The target is a bacterial phage tail protein.

Target sequence: MSKKPKTFKTLSLNTLPKVTAASLVEVVEVPEFGEGMTVNARPLTVEYHSLLGMYLAMMGVDANQNGGQPPKHAAAAYQAMNAALGSYDDDGNLVFGVTPDEAIVRVRSLPAQYGPAIRRISAVVTRLTGNNNPQRSVEEAEKN

Starting nanobody: EVQLVESGGGLVQAGGSLRLSCVASGITLGGGLLAWYRQPPGNERDWVATIWGGETKYADSVKGRFTVSRDNAKNTLYLQMNSLEPEDTATYYCWDISEDIWGQGTLVTVSS

Co-folded model of the target and the binder:
């Protein structure tokens, strides 16, 4: 006896999107780090999205802590953390550190000449994280 | 060219409502960290509301009266302002914090 309307389905392990680097990744060129250099940008994971939110709250981006004034460096901090937590090598490891905290510190410490690369990565990671069209091809792969 | 353009400001009686729009071009607002700020005449900019992902937060002075929302299909950020008070008189700005871009502002005047 069904306990749910026909218009609803129960999520299961078999219906979870099969997320791989190839299906949810966009290559970003970063010549600031060397000729032909790239990173693999990915959407933030649930954990990394929450971690970024915690840092933004500590900076007062979404609170009255700064007397209502725009917090200084909020955009730069967002961009740095987004790039740190969304940049991967071909093996699926973070590019900028062994741990998320290390990656954040390293990106924030980069000389200013790397700024354009960090902004470029951040823009892609932001778009991928907010995209309602996940890069899934499970149904197409099953047809092939 | 990347820009944010606010609209919908104007003169309104106390207790009235307005809806402000912030339309982006050259960038996509979806997924971004977005905010509304306002600058009362002769004062500094004050935070009004923030939206990030599905989460919204509001300054205490506007909670329950203002609602921020986003329409990704129209690439537009909204601020619905209800029960307006003379103290809400300000130029309202949208800020894409993710890209560090501000709009030019739209003036809201609330008369008694």
């Amino acid at each position: 006896m069904s306990k749910k309307p026909k218009t609803f389905k129960t999520l299961s392990l078999n219906t979870l999107p099969k997320v791989t680097a190839a299906s949810l990744v966009e290559v970003v060129e970063v010549p600031e780090f060397g000729e032909g250099m790239t990173v693999n940008a990915r959407p933030l994971t649930v954990e990394y999205h929450s971690l970024l939110g915690m840092y933004l709250a500590m900076m007062g981006v979404d609170a009255n802590q700064n007397g209502g004034q725009p917090p200084k460096h909020a955009a730069a901090a967002y961009q740095a953390m987004n790039a740190a937590l969304g940049s991967y090598d071909d093996d699926g490891n973070l590019v900028f550190g062994v741990t998320p905290d290390e990656a954040i510190v390293r990106v924030r410490s980069l000389p200013a000449q790397y700024g354009p690369a960090i902004r470029r990565i951040s823009a892609v990671v932001t778009r991928l994280t907010g995209n309602n069209n996940p890069q899934r091809s499970v149904e197409e792969a099953e047809k092939n | 060219e990347v820009q944010l353009v606010e609209s919908g400001g104007g003169l309104v009686q106390a207790g009235g409502s307005l809806r402000l729009s912030c339309v982006a071009s050259g960038i996509t607002l979806g997924g971004g960290l977005l905010a509304w700020y306002r600058q009362p005449p002769g004062n500094e900019r004050d935070w009004v509301a923030t939206i990030w992902g599905g989460e919204t937060k509001y300054a205490d002075s506007v909670k329950g009266r203002f609602t921020v929302s986003r329409d990704n299909a129209k690439n537009t950020l909204y601020l619905q302002m209800n029960s307006l008070e003379p103290e809400d008189t300000a130029t309202y700005y949208c800020w894409d914090i993710s890209e560090d871009i501000w709009g030019q502002g739209t003036l809201v005047t609330v008369s008694s």

All structures and binding outcomes here are computational estimates, and none has been measured.

The first trial is G31H in CDR1 (numbering runs sequentially along each chain). The binder's Gly31 only grazes the target's helical residues Tyr78, Thr126 and Gly130. Predicted binding is weaker than for the starting design. His31 rests against Thr126 and Arg127, but fitting a side chain here may cost the loop a shape that glycine allows.

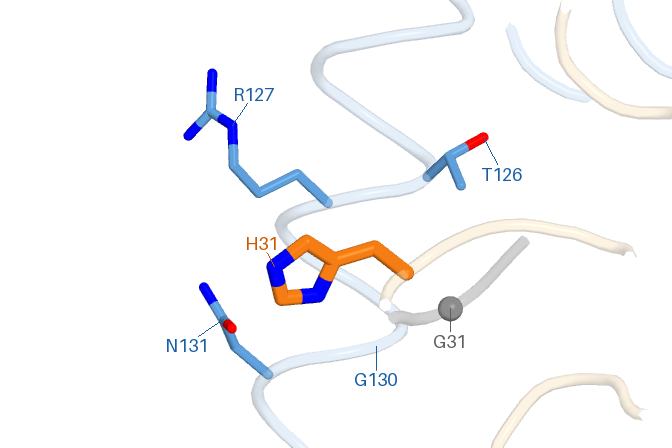
G31H near target Thr126, Arg127 and Gly130, with the old residue in gray, the new one in orange and the target's residues in blue. The close-ups each come from a single predicted structure, whose polar contacts are dashed; the text counts only contacts that most of the models share.

Next door, G30S replaces a glycine that brushes target Thr126 and Gly130. The modelled interface improves, making this the current lead. Ser30 settles against Gly130, and its small side chain probably steadies the loop without crowding it.

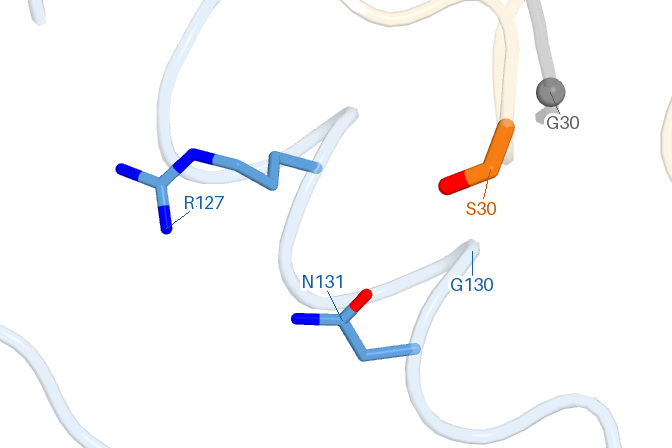
G30S beside target Arg127, Gly130 and Asn131.

In CDR2, W52Y changes a tryptophan that lies across His49, Leu52 and Gly53 on a target helix. It comes out behind the current lead in the prediction. Tyr52 keeps the same partners, though the binder's Tyr37 loses touch with target Gln69. The smaller ring may cover the helix less fully.

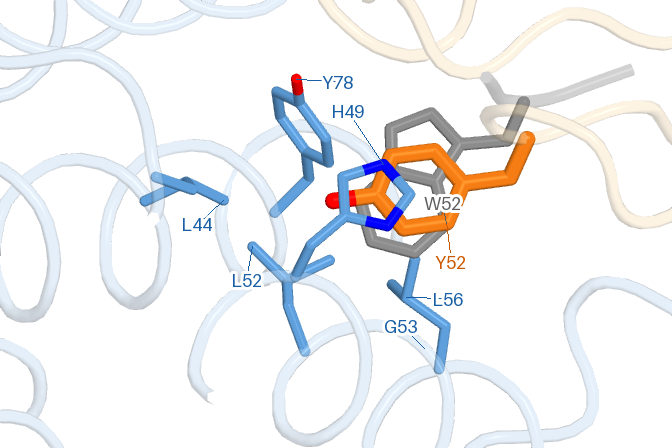
W52Y with target His49, Leu52 and Gly53.

The next trial pairs G31I with E99Y in CDR3. Gly31 skims target Tyr78, Thr126 and Gly130, while Glu99 hardly reaches Gln79 and Ala123. Predicted affinity falls sharply. Ile31 meets target His49 and Thr129, Tyr99 meets Ala123 and Thr126, and the nanobody moves. Its Trp47 gains contact with the target loop around Gln69 and Pro70, but Tyr37 loses those residues and Ser30 leaves Gly130. The added bulk seems to displace the binder, though neither swap can be blamed alone.

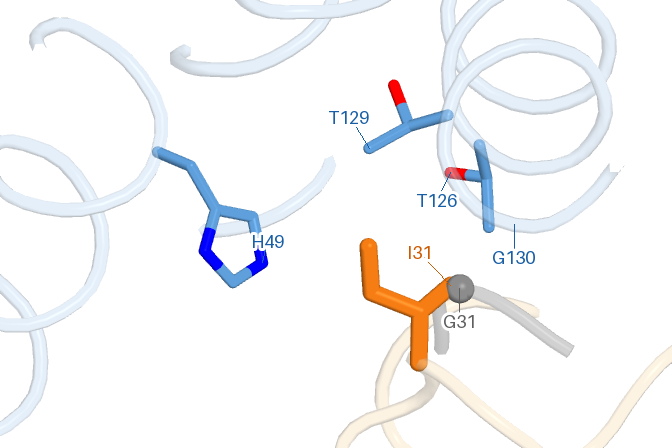
G31I among target His49, Thr126, Thr129 and Gly130.

S98A removes a CDR3 hydroxyl. Ser98 sits against target Tyr78 and hydrogen-bonds to it, while also making a backbone hydrogen bond with Gln79. The modelled interface deteriorates. Ala98 retains everything except the hydrogen bond to Tyr78, so that loss is the likely cause.

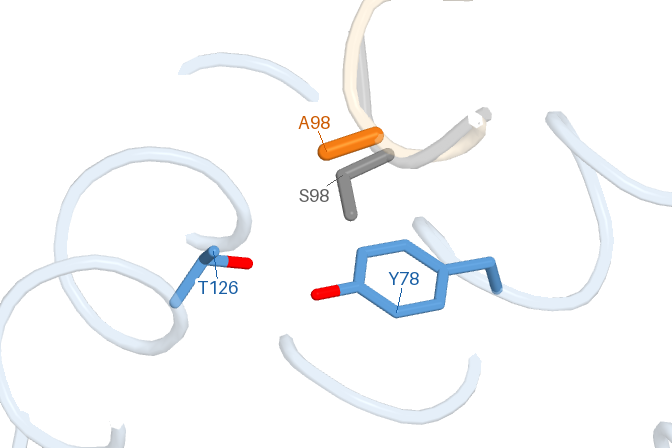
S98A next to target Tyr78 and Thr126.

K57T alters the CDR2 lysine that forms a salt bridge with Asp62 in the target's loop. Predicted binding is essentially unchanged, and the current lead keeps lysine. Thr57 still touches Asp62 and now hydrogen-bonds to it, while the binder's Ser30 gains a hydrogen bond to the backbone of target Gly130. These bonds may offset the lost charge pair.

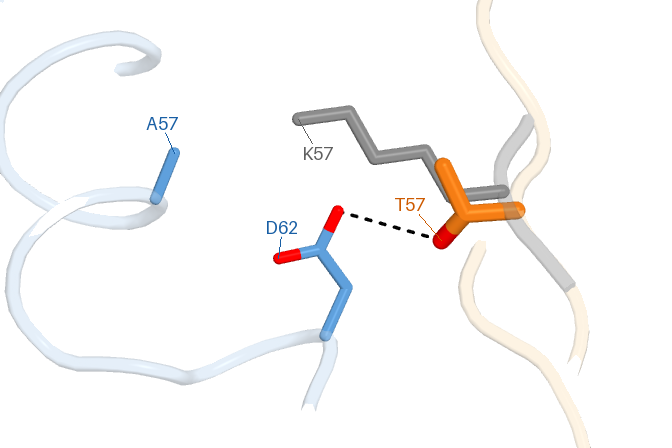
K57T with target Ala57 and Asp62.

W52E puts an acid in place of the tryptophan covering target His49, Leu52 and Gly53. This design lands far behind in the prediction. Glu52 hydrogen-bonds to His49 and Tyr78 but gives up Leu52 and Gly53. The binder also shifts, separating its Ser30 from target Gly130 and its Trp47 from Asn64. Polar bonds apparently cannot replace a broad ring here, and partly burying a charge is usually costly.

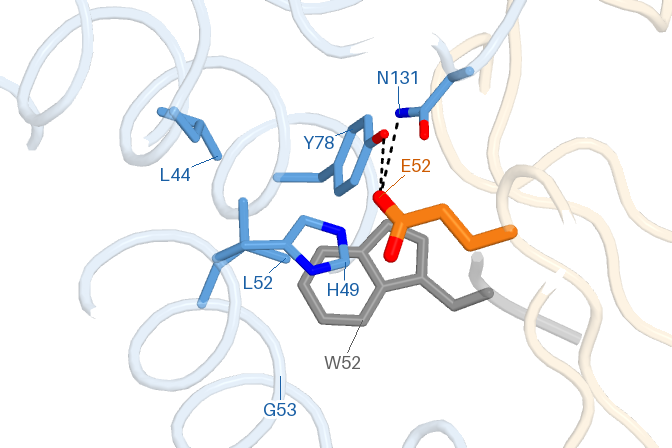
W52E facing target His49, Leu52, Gly53 and Tyr78.

With G31Y, a large ring replaces the glycine that lightly touches target Tyr78, Thr126 and Gly130. Predicted affinity falls. Tyr31 contacts Thr126, Arg127, Gly130 and Asn131, hydrogen-bonding to the last, yet the binder repositions and its Ser30 comes away from Gly130. The new contacts probably do not repay that disturbance.

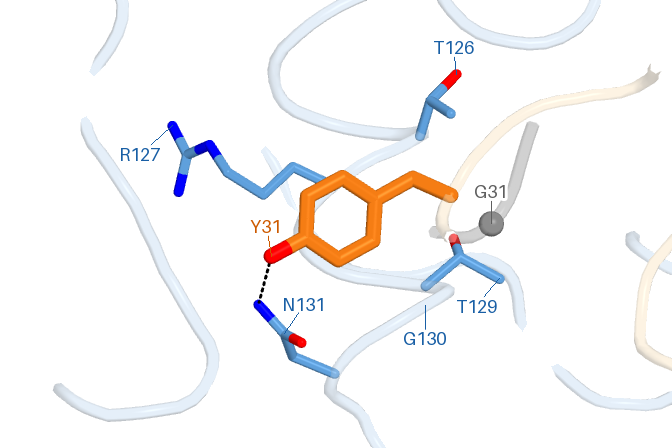
G31Y alongside target Thr126, Arg127, Gly130 and Asn131.

G31Q puts a flexible polar side chain on the same glycine, at the fringe of target Tyr78, Thr126 and Gly130. The result is weaker predicted binding. Gln31 reaches Gly130, but again the binder moves and Ser30 loses its contact. Such different side chains faring alike suggests a problem of space or backbone shape.

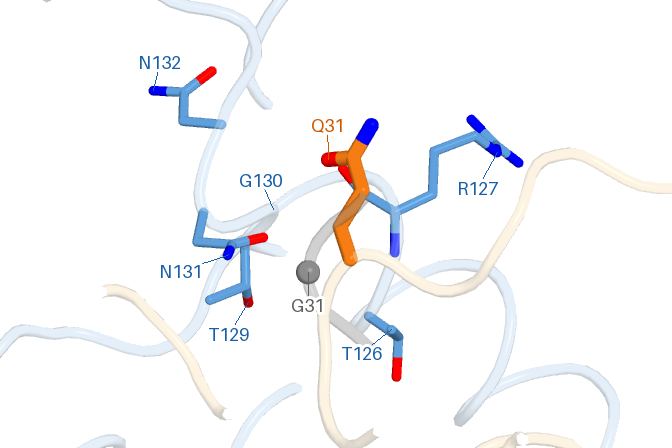
G31Q near target Thr126, Gly130 and Asn131.

Further along CDR1, L33Y enlarges a leucine that leans on target Leu56 and Tyr78. The prediction is about level with the current lead, so leucine stays. Tyr33 keeps both partners and adds Val61. The binder's Tyr37 and Trp47 gain hydrogen bonds to the target loop, while Glu44 loses Gln69 and Trp47 fits less closely against Asn64. The gains and losses plausibly cancel.

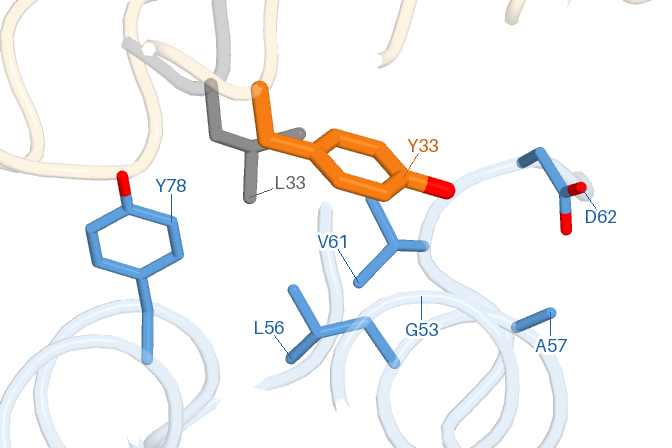
L33Y with target Leu56, Val61 and Tyr78.

Another trial combines L34S with W52Y. Leu34 in CDR1 has no consistent contact with the target, whereas Trp52 covers its His49, Leu52 and Gly53. Predicted affinity rises, and both swaps join G30S in the current lead. Ser34 makes no lasting contact either, but the binder sits differently. Tyr52 keeps the tryptophan's partners and now hydrogen-bonds to the backbone of His49 and Gly53. The binder's Thr28 gains target Arg127, Tyr37 gains Gly68, Leu33 trades Tyr78 for Val61, and Glu44 releases Gln69.

Since W52Y alone falls behind on the same background, L34S makes the difference, perhaps by resettling the loops so that the tyrosine hydroxyl can reach the helix backbone. Whether L34S would help by itself is untested.

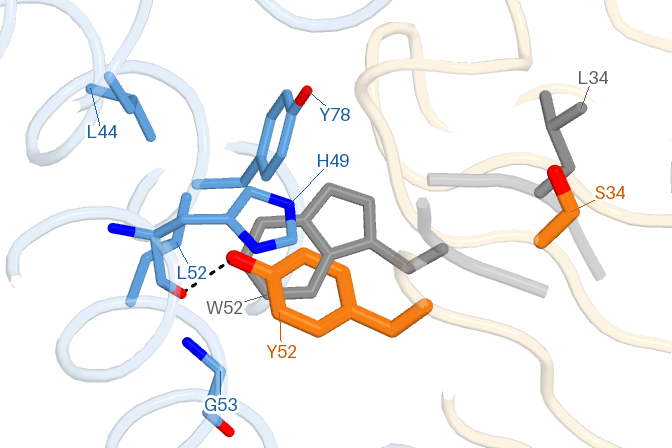
W52Y and L34S, shown with target His49, Leu52 and Gly53.

D100I makes a CDR3 position hydrophobic where aspartate rests against target Ala75. The modelled interface deteriorates. Ile100 still meets only Ala75, while the hold on the target loop loosens: the binder's Tyr37 loses Gln69, Trp47 loses Asn64, and Thr50 loses its hydrogen bond to the Val61 backbone. The local contacts do not explain these knock-on effects.

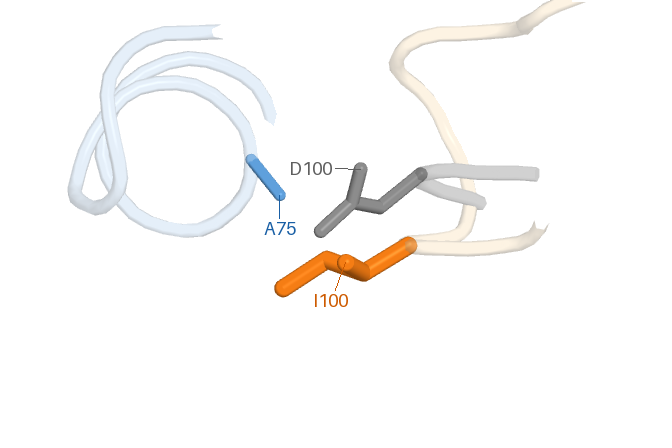
D100I beside target Ala75.

G32S changes a CDR1 glycine in glancing contact with target Tyr78 and Thr126. Predicted binding is stronger, and the swap is carried into the current lead. Ser32 touches those residues just as faintly, but the binder's Thr28 now reaches target Gly130. The benefit may be indirect, through a less floppy loop.

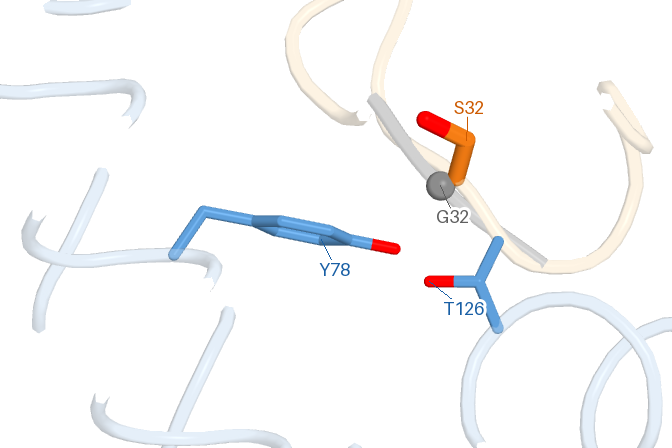
G32S with target Tyr78 and Thr126.

S30L and Y52V are tried together. Ser30 hydrogen-bonds to the backbone of target Gly130, while Tyr52 bonds to that of His49 and lies against His49 and Gly53. Predicted binding is much weaker. Leu30 touches Gly130 without the hydrogen bond, Val52 has no stable contact, and the binder's Thr28 loses Gly130. Losing the ring and both hydroxyls is a plausible cause, but the two swaps' shares cannot be separated.

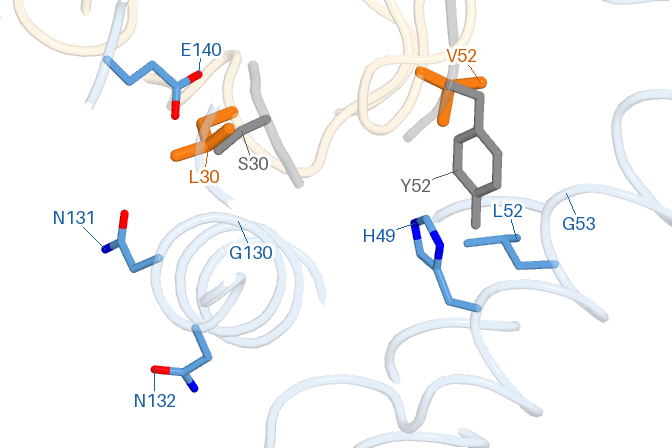
S30L and Y52V with target His49, Gly53 and Gly130.

G31Y is then paired with T50V in CDR2. In the current lead, Gly31 makes a backbone hydrogen bond to target Tyr78, and Thr50 bonds to the Val61 backbone while touching Asp62. The pair comes out behind in the prediction. Tyr31 bonds through its backbone to His49 instead and contacts Thr129, while Val50 keeps Asp62 but lacks the hydroxyl for Val61. The binder's Tyr52 gains target Leu52 and Leu56, but Thr28 loses Arg127 and Ile97 loses Ala75. Either swap could contribute, as each removes an existing hydrogen bond.

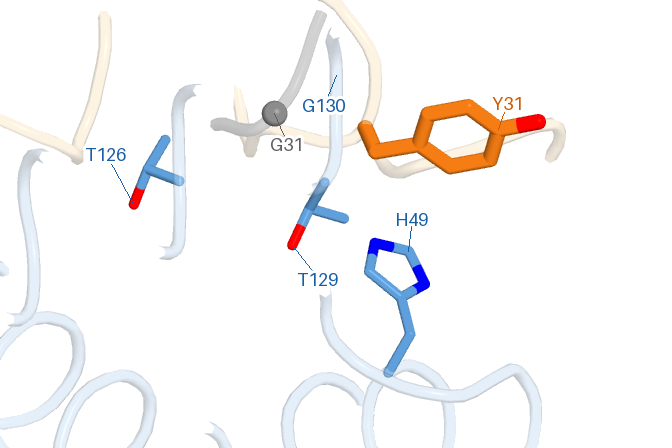
G31Y among target His49, Thr126, Thr129 and Gly130.

The best design overall carries G30S, G32S, L34S and W52Y. It comes out far ahead of the start in the prediction, with a confidently modelled interface.

Final sequence: EVQLVESGGGLVQAGGSLRLSCVASGITLSGSLSAWYRQPPGNERDWVATIYGGETKYADSVKGRFTVSRDNAKNTLYLQMNSLEPEDTATYYCWDISEDIWGQGTLVTVSS

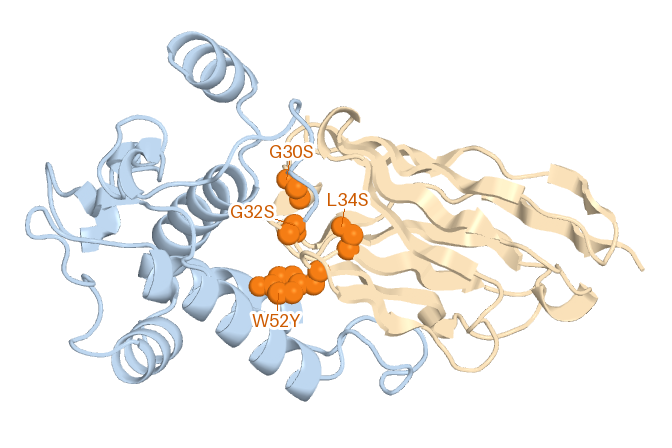
The whole final complex, with the target in pale blue, the binder in pale orange and the side chains that differ from the start as orange spheres.

Against this target, the predictions favor an aromatic residue at binder position 52 to cover the helix at His49 and Gly53, with tyrosine preferred when Ser34 accompanies it. They also favor small residues in CDR1: Ser30 bonding to the backbone of target Gly130, glycine at 31 and serine at 32. Position 33 accepts leucine or tyrosine against target Leu56 and Val61.

The target's loop from Val61 to Pro70 is held by the binder's aromatic Tyr37, Trp47, Trp95 and Trp102, along with the Arg45 backbone, Thr50 and a polar partner for Asp62 at position 57, either lysine or threonine. In CDR3, Ile97, Ser98 and Asp100 cover the target's helical stretch from Ala74 to Gln79.

The predictions argue against bulky side chains at 31, an acid at 52, removing the hydroxyl at 98 and isoleucine at 100. They also discourage swaps that gain local contacts while giving up established ones elsewhere, unless the whole interface settles into a better fit.